Engineer: The target is a GNAT family acetyltransferase from Bacillota: MEDIMIRRFKVEDAKEGSALIKRTLYEVNSKDYEDRFLEDSSIQLSENDLIERAEKNNYYICEENEKIVGIGGIGSYCGKEDEAYIMSVFVLPEYIGKGIGRNIVETLEKDEYALRGNRIEVASSITAVGFYKEMGYRFKNNDSRLNEVEQNYRMEKFLK

The starting minibinder is: SILDEARAARDENAGNPVIVRRFDELITDLEQSIIYLSGKPGERYIAYYEKKLRELLEEVRRQ

Predicted starting complex, target first:
């Protein structure tokens, strides 16, 4: 049996978390993105960037046997008290399809940022659109056009 | 700055929640790009969101 645990991100996790993101970008997201985009994305989610993001938002990591196998964050959408924003959800390539992404997003949806409001937005990669649809997210404003600069889709879910 | 100008226009249109939301979203995207992005990727995002803000400013001023 796997010893799977989801907990809050700590500064000590940043190096391993950044390496996880880089691996997943190049091994999984590479099917939908060109190398230049992958390189740009890995720079934006470097060790220091994760530390800065986790200071301002609630980041979580998923561990299996003390190895980080997934990461995800949640914060306020545009500073709004009643809207949340999910960010930086990644799962190690060899752990995809094992429910870890679902467990991470479900944890984020129970975070204080999600529970205080009624709408969660996420910027989904092309790769992850199907995953977020399965989680009950739909294209924001029914707009399925790819964001030209970010190369993602804005998706949202309303909570009662 | 473009952010100061955008905030002023947002406040002038406080009675129109659709306009306020459009400004808030672009202001946030630009601020996040400045804070979290560096180098060439950051320059592209900043230029894009500045352009979108200028377009919105012009749209609102024509109203």
């Amino acid at each position: 049996m796997e010893d799977i645990m989801i907990r809050r991100f700590k500064v000590e996790d940043a190096k391993e978390g950044s390496a996880l993101i880089k691996r997943t970008l190049y091994e999984v997201n590479s099917k939908d993105y060109e190398d230049r985009f992958l390189e740009d994305s890995s720079i934006q989610l470097s060790e220091n960037d994760l530390i800065e993001r986790a200071e301002k938002n609630n980041y979580y990591i998923c561990e299996e046997n003390e190895k980080i196998v997934g990461i995800g964050g949640i914060g306020s959408y545009c500073g709004k008290e009643d809207e949340a924003y999910i960010m930086s959800v990644f799962v190690l390539p060899e752990y995809i399809g094992k429910g870890i992404g679902r467990n991470i997003v479900e944890t984020l949806e129970k975070d204080e940022y999600a529970l205080r409001g009624n709408r969660i937005e996420v910027a989904s990669s092309i790769t992850a659109v199907g995953f977020y649809k399965e989680m009950g997210y739909r294209f924001k404003n029914n707009d399925s056009r790819l964001n030209e600069v970010e190369q993602n889709y804005r998706m949202e879910k309303f909570l009662k | 700055s473009i952010l100061d100008e955008a905030r002023a226009a947002r406040d002038e249109n406080a009675g129109n929640p659709v306009i306020v939301r459009r400004f808030d979203e672009l202001i946030t995207d630009l601020e996040q790009s400045i804070i979290y992005l560096s180098g060439k990727p950051g320059e592209r995002y900043i230029a894009y969101y500045e352009k979108k803000l200028r377009e919105l400013l012009e749209e609102v001023r024509r109203q």

Analyst: Every structure and effect here comes from a model that predicts and rates the interface, not from measurement.

Engineer: What does R21T do in the binder's second helix?

Analyst: It ranks lower. Binder Arg21 forms a salt bridge with target Glu83, despite lying near the target's positive Arg119 and Lys140. Threonine cannot supply that bridge, but the mutant's placement is too uncertain to confirm a cause.

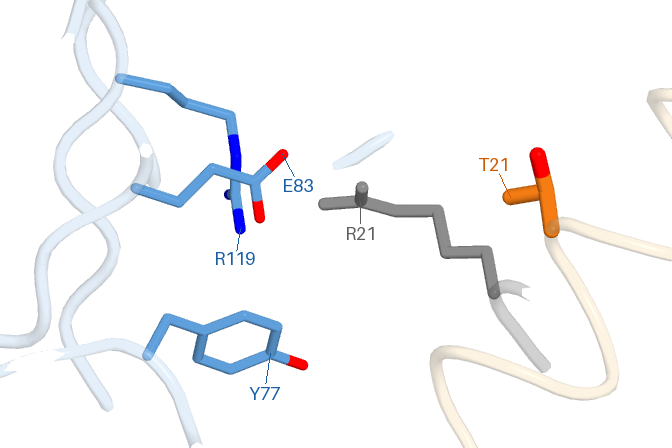
R21T beside target Tyr77, Glu83 and Arg119, with the old side chain gray, the new one orange and target residues blue. Only one of the repeated predictions is pictured each time, with dashes for its possible hydrogen bonds; a bond that most other predictions lack is treated as absent in the text.

Engineer: What about Y36H in helix 2 with R44E in helix 3?

Analyst: Predicted affinity falls. Binder Tyr36 rests against target Arg53, and binder Arg44 pairs with target Asp40, which glutamate might repel. The mutant has no reliable pose, and neither change can be blamed alone.

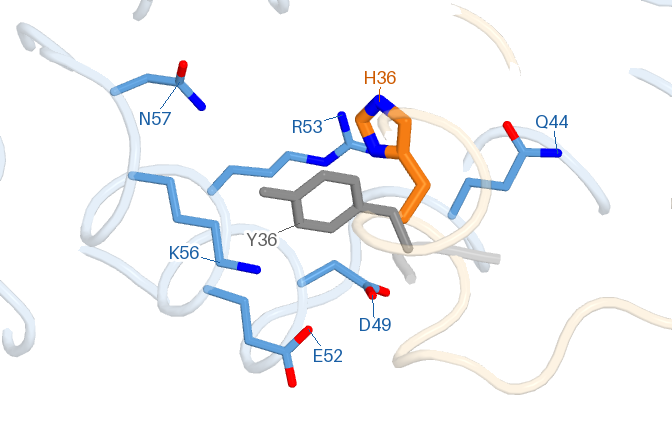
Y36H laid onto the earlier pose, near target Gln44, Asp49, Glu52, Arg53, Lys56 and Asn57.

Engineer: And R21K, which keeps the positive charge?

Analyst: That is a predicted loss, again without a dependable pose. Charge alone seems insufficient here, so arginine's reach or shape may matter.

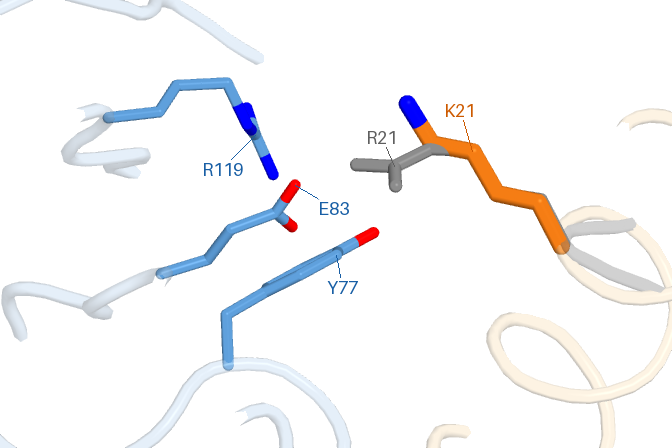
R21K laid onto the earlier pose, near target Tyr77, Glu83 and Arg119.

Engineer: How does D29Y in helix 2 fare with S38R in the following loop?

Analyst: The mutant ranks higher and becomes the parent sequence. Binder Asp29 bridges to target Arg154 but sits near the target's negative Glu150. Tyrosine instead packs against and hydrogen-bonds to target Tyr77 and Arg154. Neither residue at binder position 38 makes a steady contact, though the pair's effects cannot be separated here.

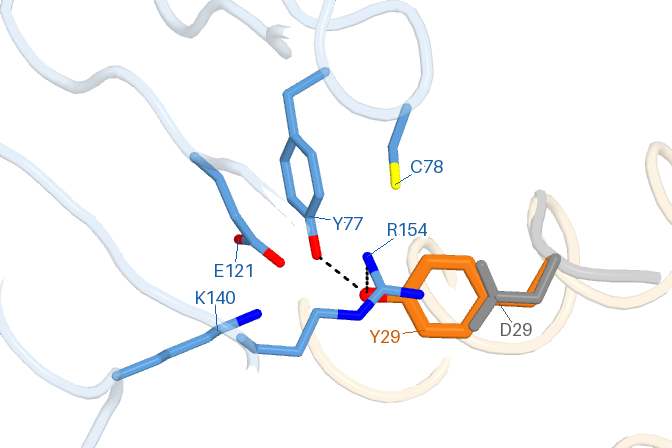
D29Y among target Tyr77, Cys78, Glu121, Lys140 and Arg154.

Engineer: What happens with Q32L, also in helix 2?

Analyst: It is predicted to boost binding and is carried forward. Binder Gln32 has no lasting partner, whereas leucine nestles against target Tyr77, Cys78 and Tyr85, a patch that probably suits a nonpolar side chain. The binder shifts, its Tyr36 gaining a hydrogen bond to target Asn57 and its Arg21 leaving target Glu83.

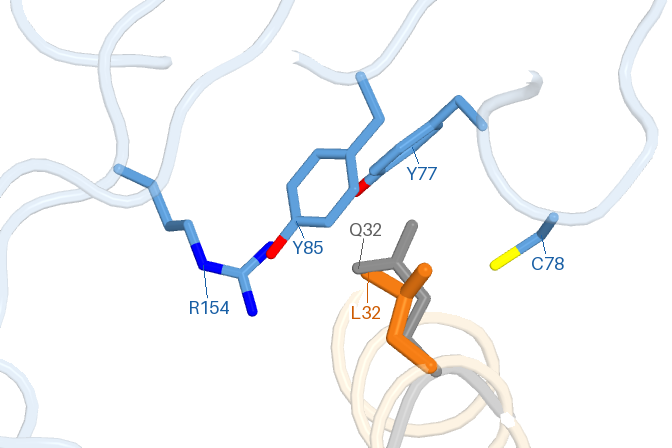
Q32L near target Tyr77, Cys78, Tyr85 and Arg154, with the old binder laid onto the new pose.

Engineer: Suppose K40P in the loop comes with P41I at the start of helix 3?

Analyst: Together they rank lower. Binder Lys40 forms salt bridges with target Asp49 and Glu52, while proline there finds no steady partner. Binder Pro41 touches target Asp40, Ile43 and Gln44, and isoleucine loses Ile43. The pose moves, and either change could be responsible.

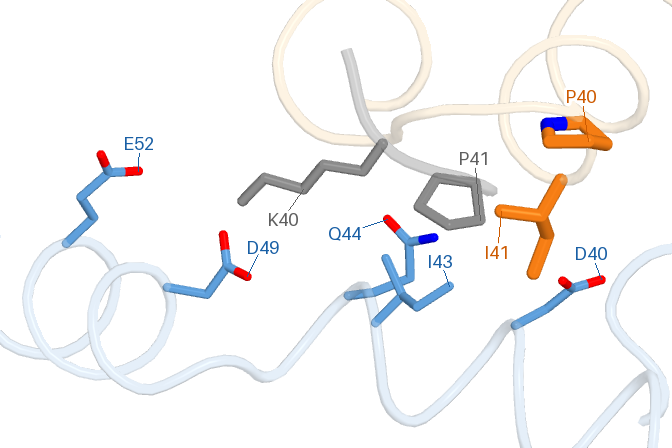
K40P and P41I near target Asp40, Ile43, Gln44, Asp49 and Glu52.

Engineer: What does I35E do in helix 2?

Analyst: It brings a large predicted loss. Both side chains only graze target Lys56, so local contacts do not explain it. Elsewhere, binder Leu32 loses target Tyr77 and binder Lys40 loses its bridge to target Glu52, suggesting an indirect effect.

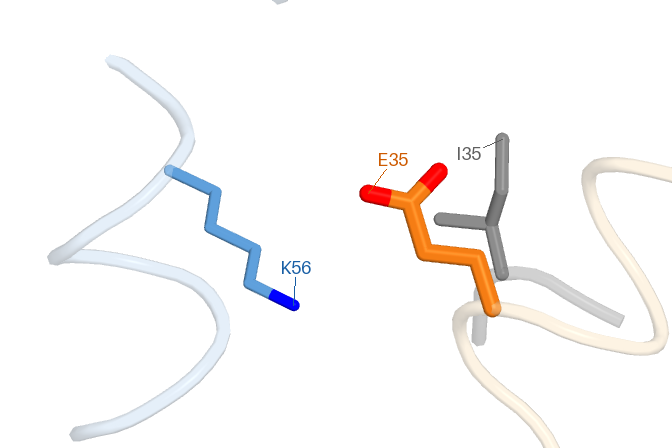
I35E beside target Lys56.

Engineer: And T28Y, earlier in that helix?

Analyst: Predicted affinity falls sharply. Binder Thr28 lies against target Tyr77 and Cys78, but tyrosine keeps only Cys78. The pose shifts and binder Leu32 loses both of those partners, so the ring may be too bulky.

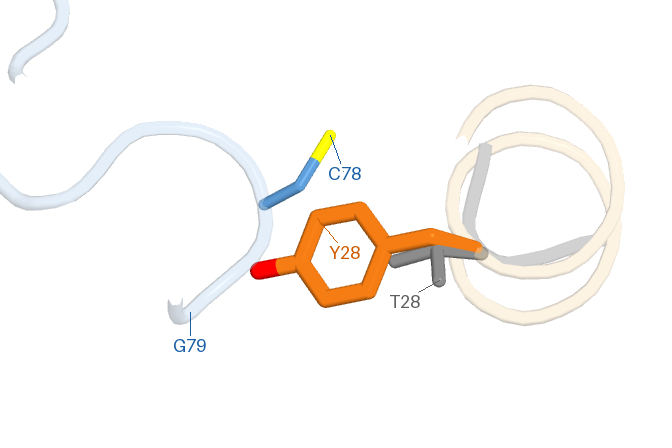
T28Y near target Cys78 and Gly79, with the old binder laid onto the new pose.

Engineer: How about K40L alone in the loop?

Analyst: It ranks far lower. Lysine's bridges to target Asp49 and Glu52 disappear, and leucine merely brushes target Arg36 in a shifted pose. That acidic patch appears to favor a positive partner.

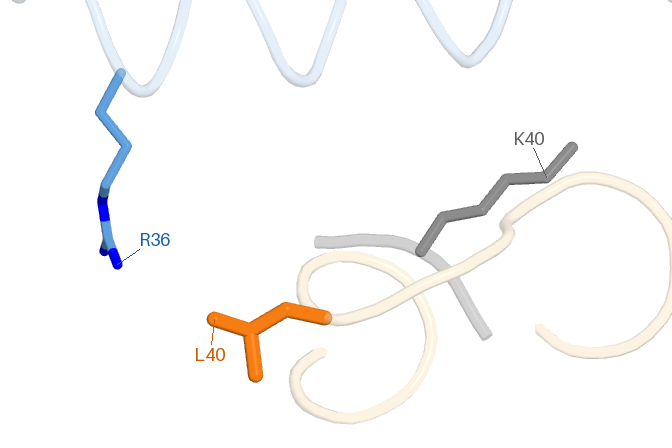
K40L near target Arg36, with the old binder laid onto the new pose.

Engineer: What if Y29D restores the original aspartate?

Analyst: That is predicted to diminish binding greatly. In this parent sequence, binder Tyr29 leans on target Arg154. Aspartate forms a salt bridge there but lies near the target's negative Glu121. Since binder Arg38 stays, this mutant isolates the tyrosine's value.

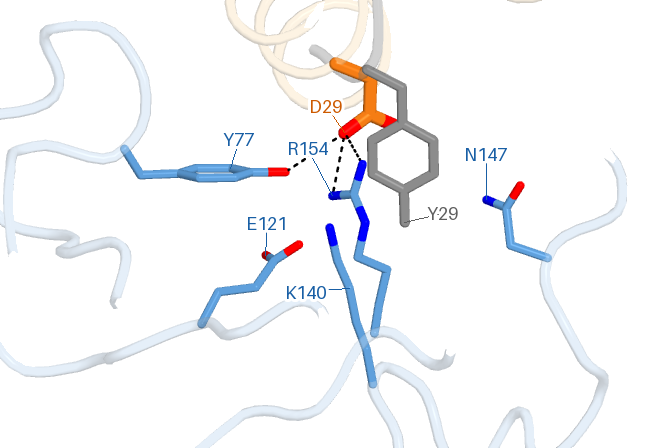
Y29D among target Tyr77, Glu121, Lys140, Asn147 and Arg154.

Engineer: And Y29H, with a different ring?

Analyst: It also ranks far lower. Histidine settles against target Tyr77 instead of Arg154, and the binder shifts, its Thr28 and Leu32 losing Tyr77. Both replacements suggest that tyrosine's larger ring fits this spot better.

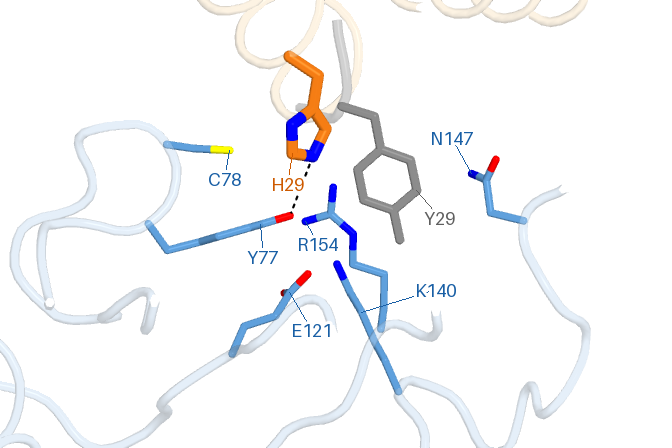
Y29H among target Tyr77, Cys78, Glu121, Lys140, Asn147 and Arg154.

Engineer: What comes of T28D in helix 2?

Analyst: Predicted affinity rises, making this the parent sequence. Aspartate keeps threonine's packing against target Tyr77 and Cys78, adding a hydrogen bond to Tyr77 and a salt bridge with target Lys80. A short acid seems to fit where tyrosine does not, while matching the nearby charge.

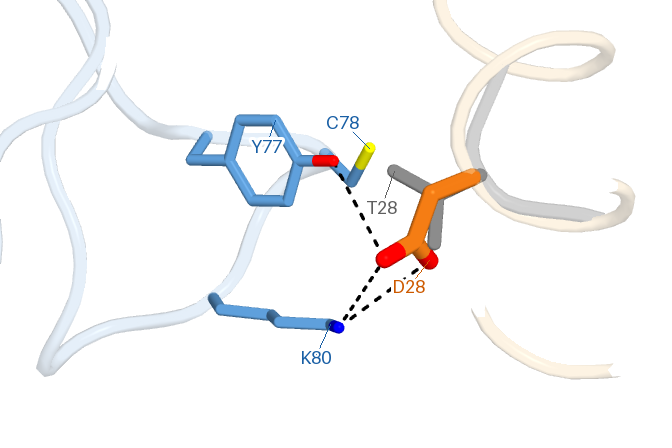
T28D beside target Tyr77, Cys78 and Lys80.

Engineer: How do E31Q in helix 2 and Y49F in helix 3 do together?

Analyst: The predicted loss is large. Binder position 31 hardly reaches target Cys78 either way. Binder Phe49 still lies against target Val149 and Glu150, but lacks the hydroxyl for tyrosine's hydrogen bonds to target Asn147 and Glu150. That is a plausible cause, though neither change is isolated.

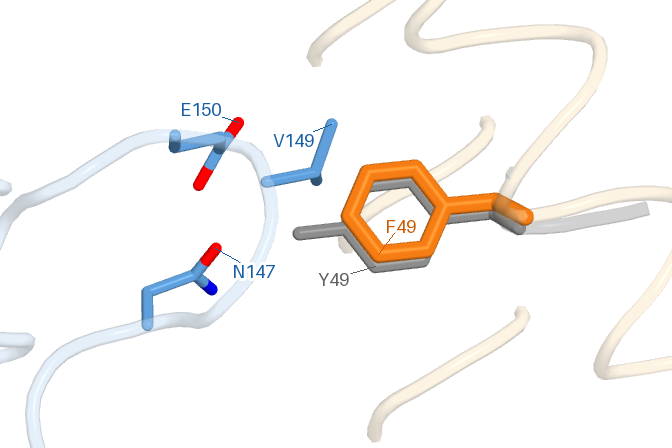
Y49F beside target Asn147, Val149 and Glu150.

Engineer: What about P41E, where helix 3 begins?

Analyst: This mutant ranks far lower. Proline sits against target Asp40 and Ile43, whereas glutamate gives up that packing and puts a negative charge near Asp40. Binder Lys40 also loses its bridge to target Asp49. Repulsion and lost packing may both contribute.

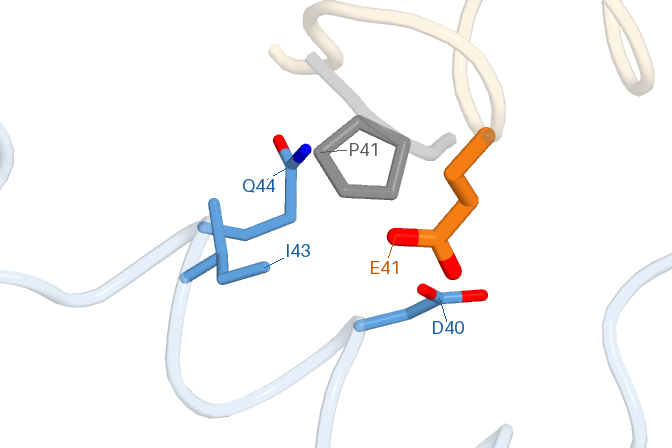
P41E near target Asp40, Ile43 and Gln44.

Engineer: What does I35E do in the current parent sequence?

Analyst: The ranking is about level, so binder Ile35 stays. Glutamate now forms a salt bridge with target Lys56, which isoleucine only skims, yet there is no predicted gain. Its large cost before T28D suggests that the effect depends on the surrounding sequence.

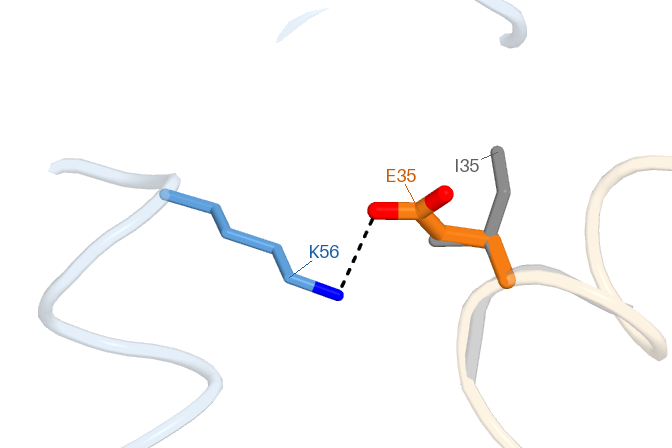
I35E beside target Lys56.

Engineer: And E25D, a shorter acid in helix 2?

Analyst: Predicted affinity is essentially unchanged, and the change is not kept. Binder Glu25 has no consistent contact in this parent sequence, while aspartate pairs with target Lys140. Again, an added salt bridge need not help.

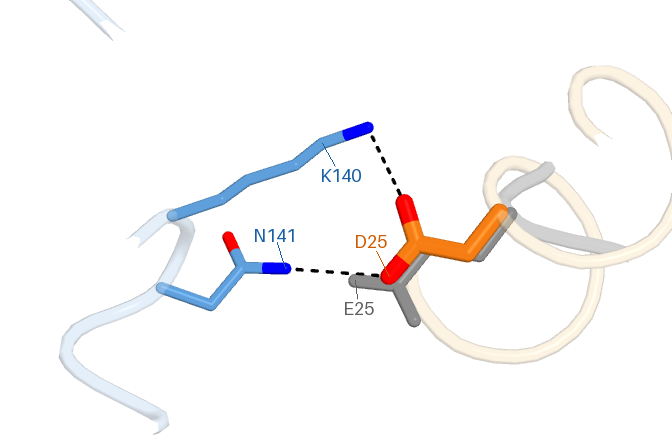
E25D near target Lys140 and Asn141.

Engineer: Which design ranks highest overall?

Analyst: The one carrying T28D, D29Y, Q32L and S38R, which ranks far higher than the start and has a confidently predicted interface: SILDEARAARDENAGNPVIVRRFDELIDYLELSIIYLRGKPGERYIAYYEKKLRELLEEVRRQ

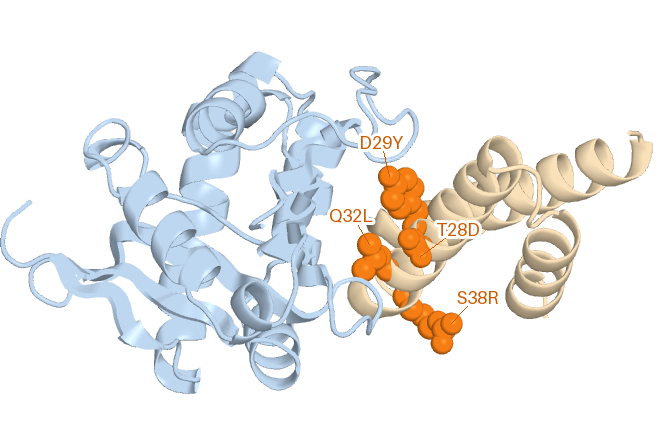
The whole final complex, with the target pale blue, the binder pale orange and side chains that differ from the start as orange spheres.

Engineer: What does this target want from a binder?

Analyst: On binder helix 2, the predictions favor a short acid at 28 for target Tyr77 and Lys80, tyrosine at 29 for target Lys140 and Arg154, and leucine at 32 for target Tyr77, Cys78 and Tyr85. Binder Tyr36 extends that face to target Arg53, Asn57, Tyr85 and Met87.

Further along, they favor positive Lys40 facing the target's Asp49 and Glu52, and compact Pro41 against the target's Asp40 and Ile43. Binder Arg44 also pairs with Asp40, while binder Tyr45, Tyr48 and Tyr49 cover the target loop around Val149. The case for keeping Tyr36, Arg44 and the Tyr49 hydroxyl rests on contacts and paired changes only.

The predictions disfavor a bulky ring at binder position 28, smaller residues at 29, an uncharged residue at 40 and an acid at 41. Extra salt bridges from 25 or 35 bring no predicted gain.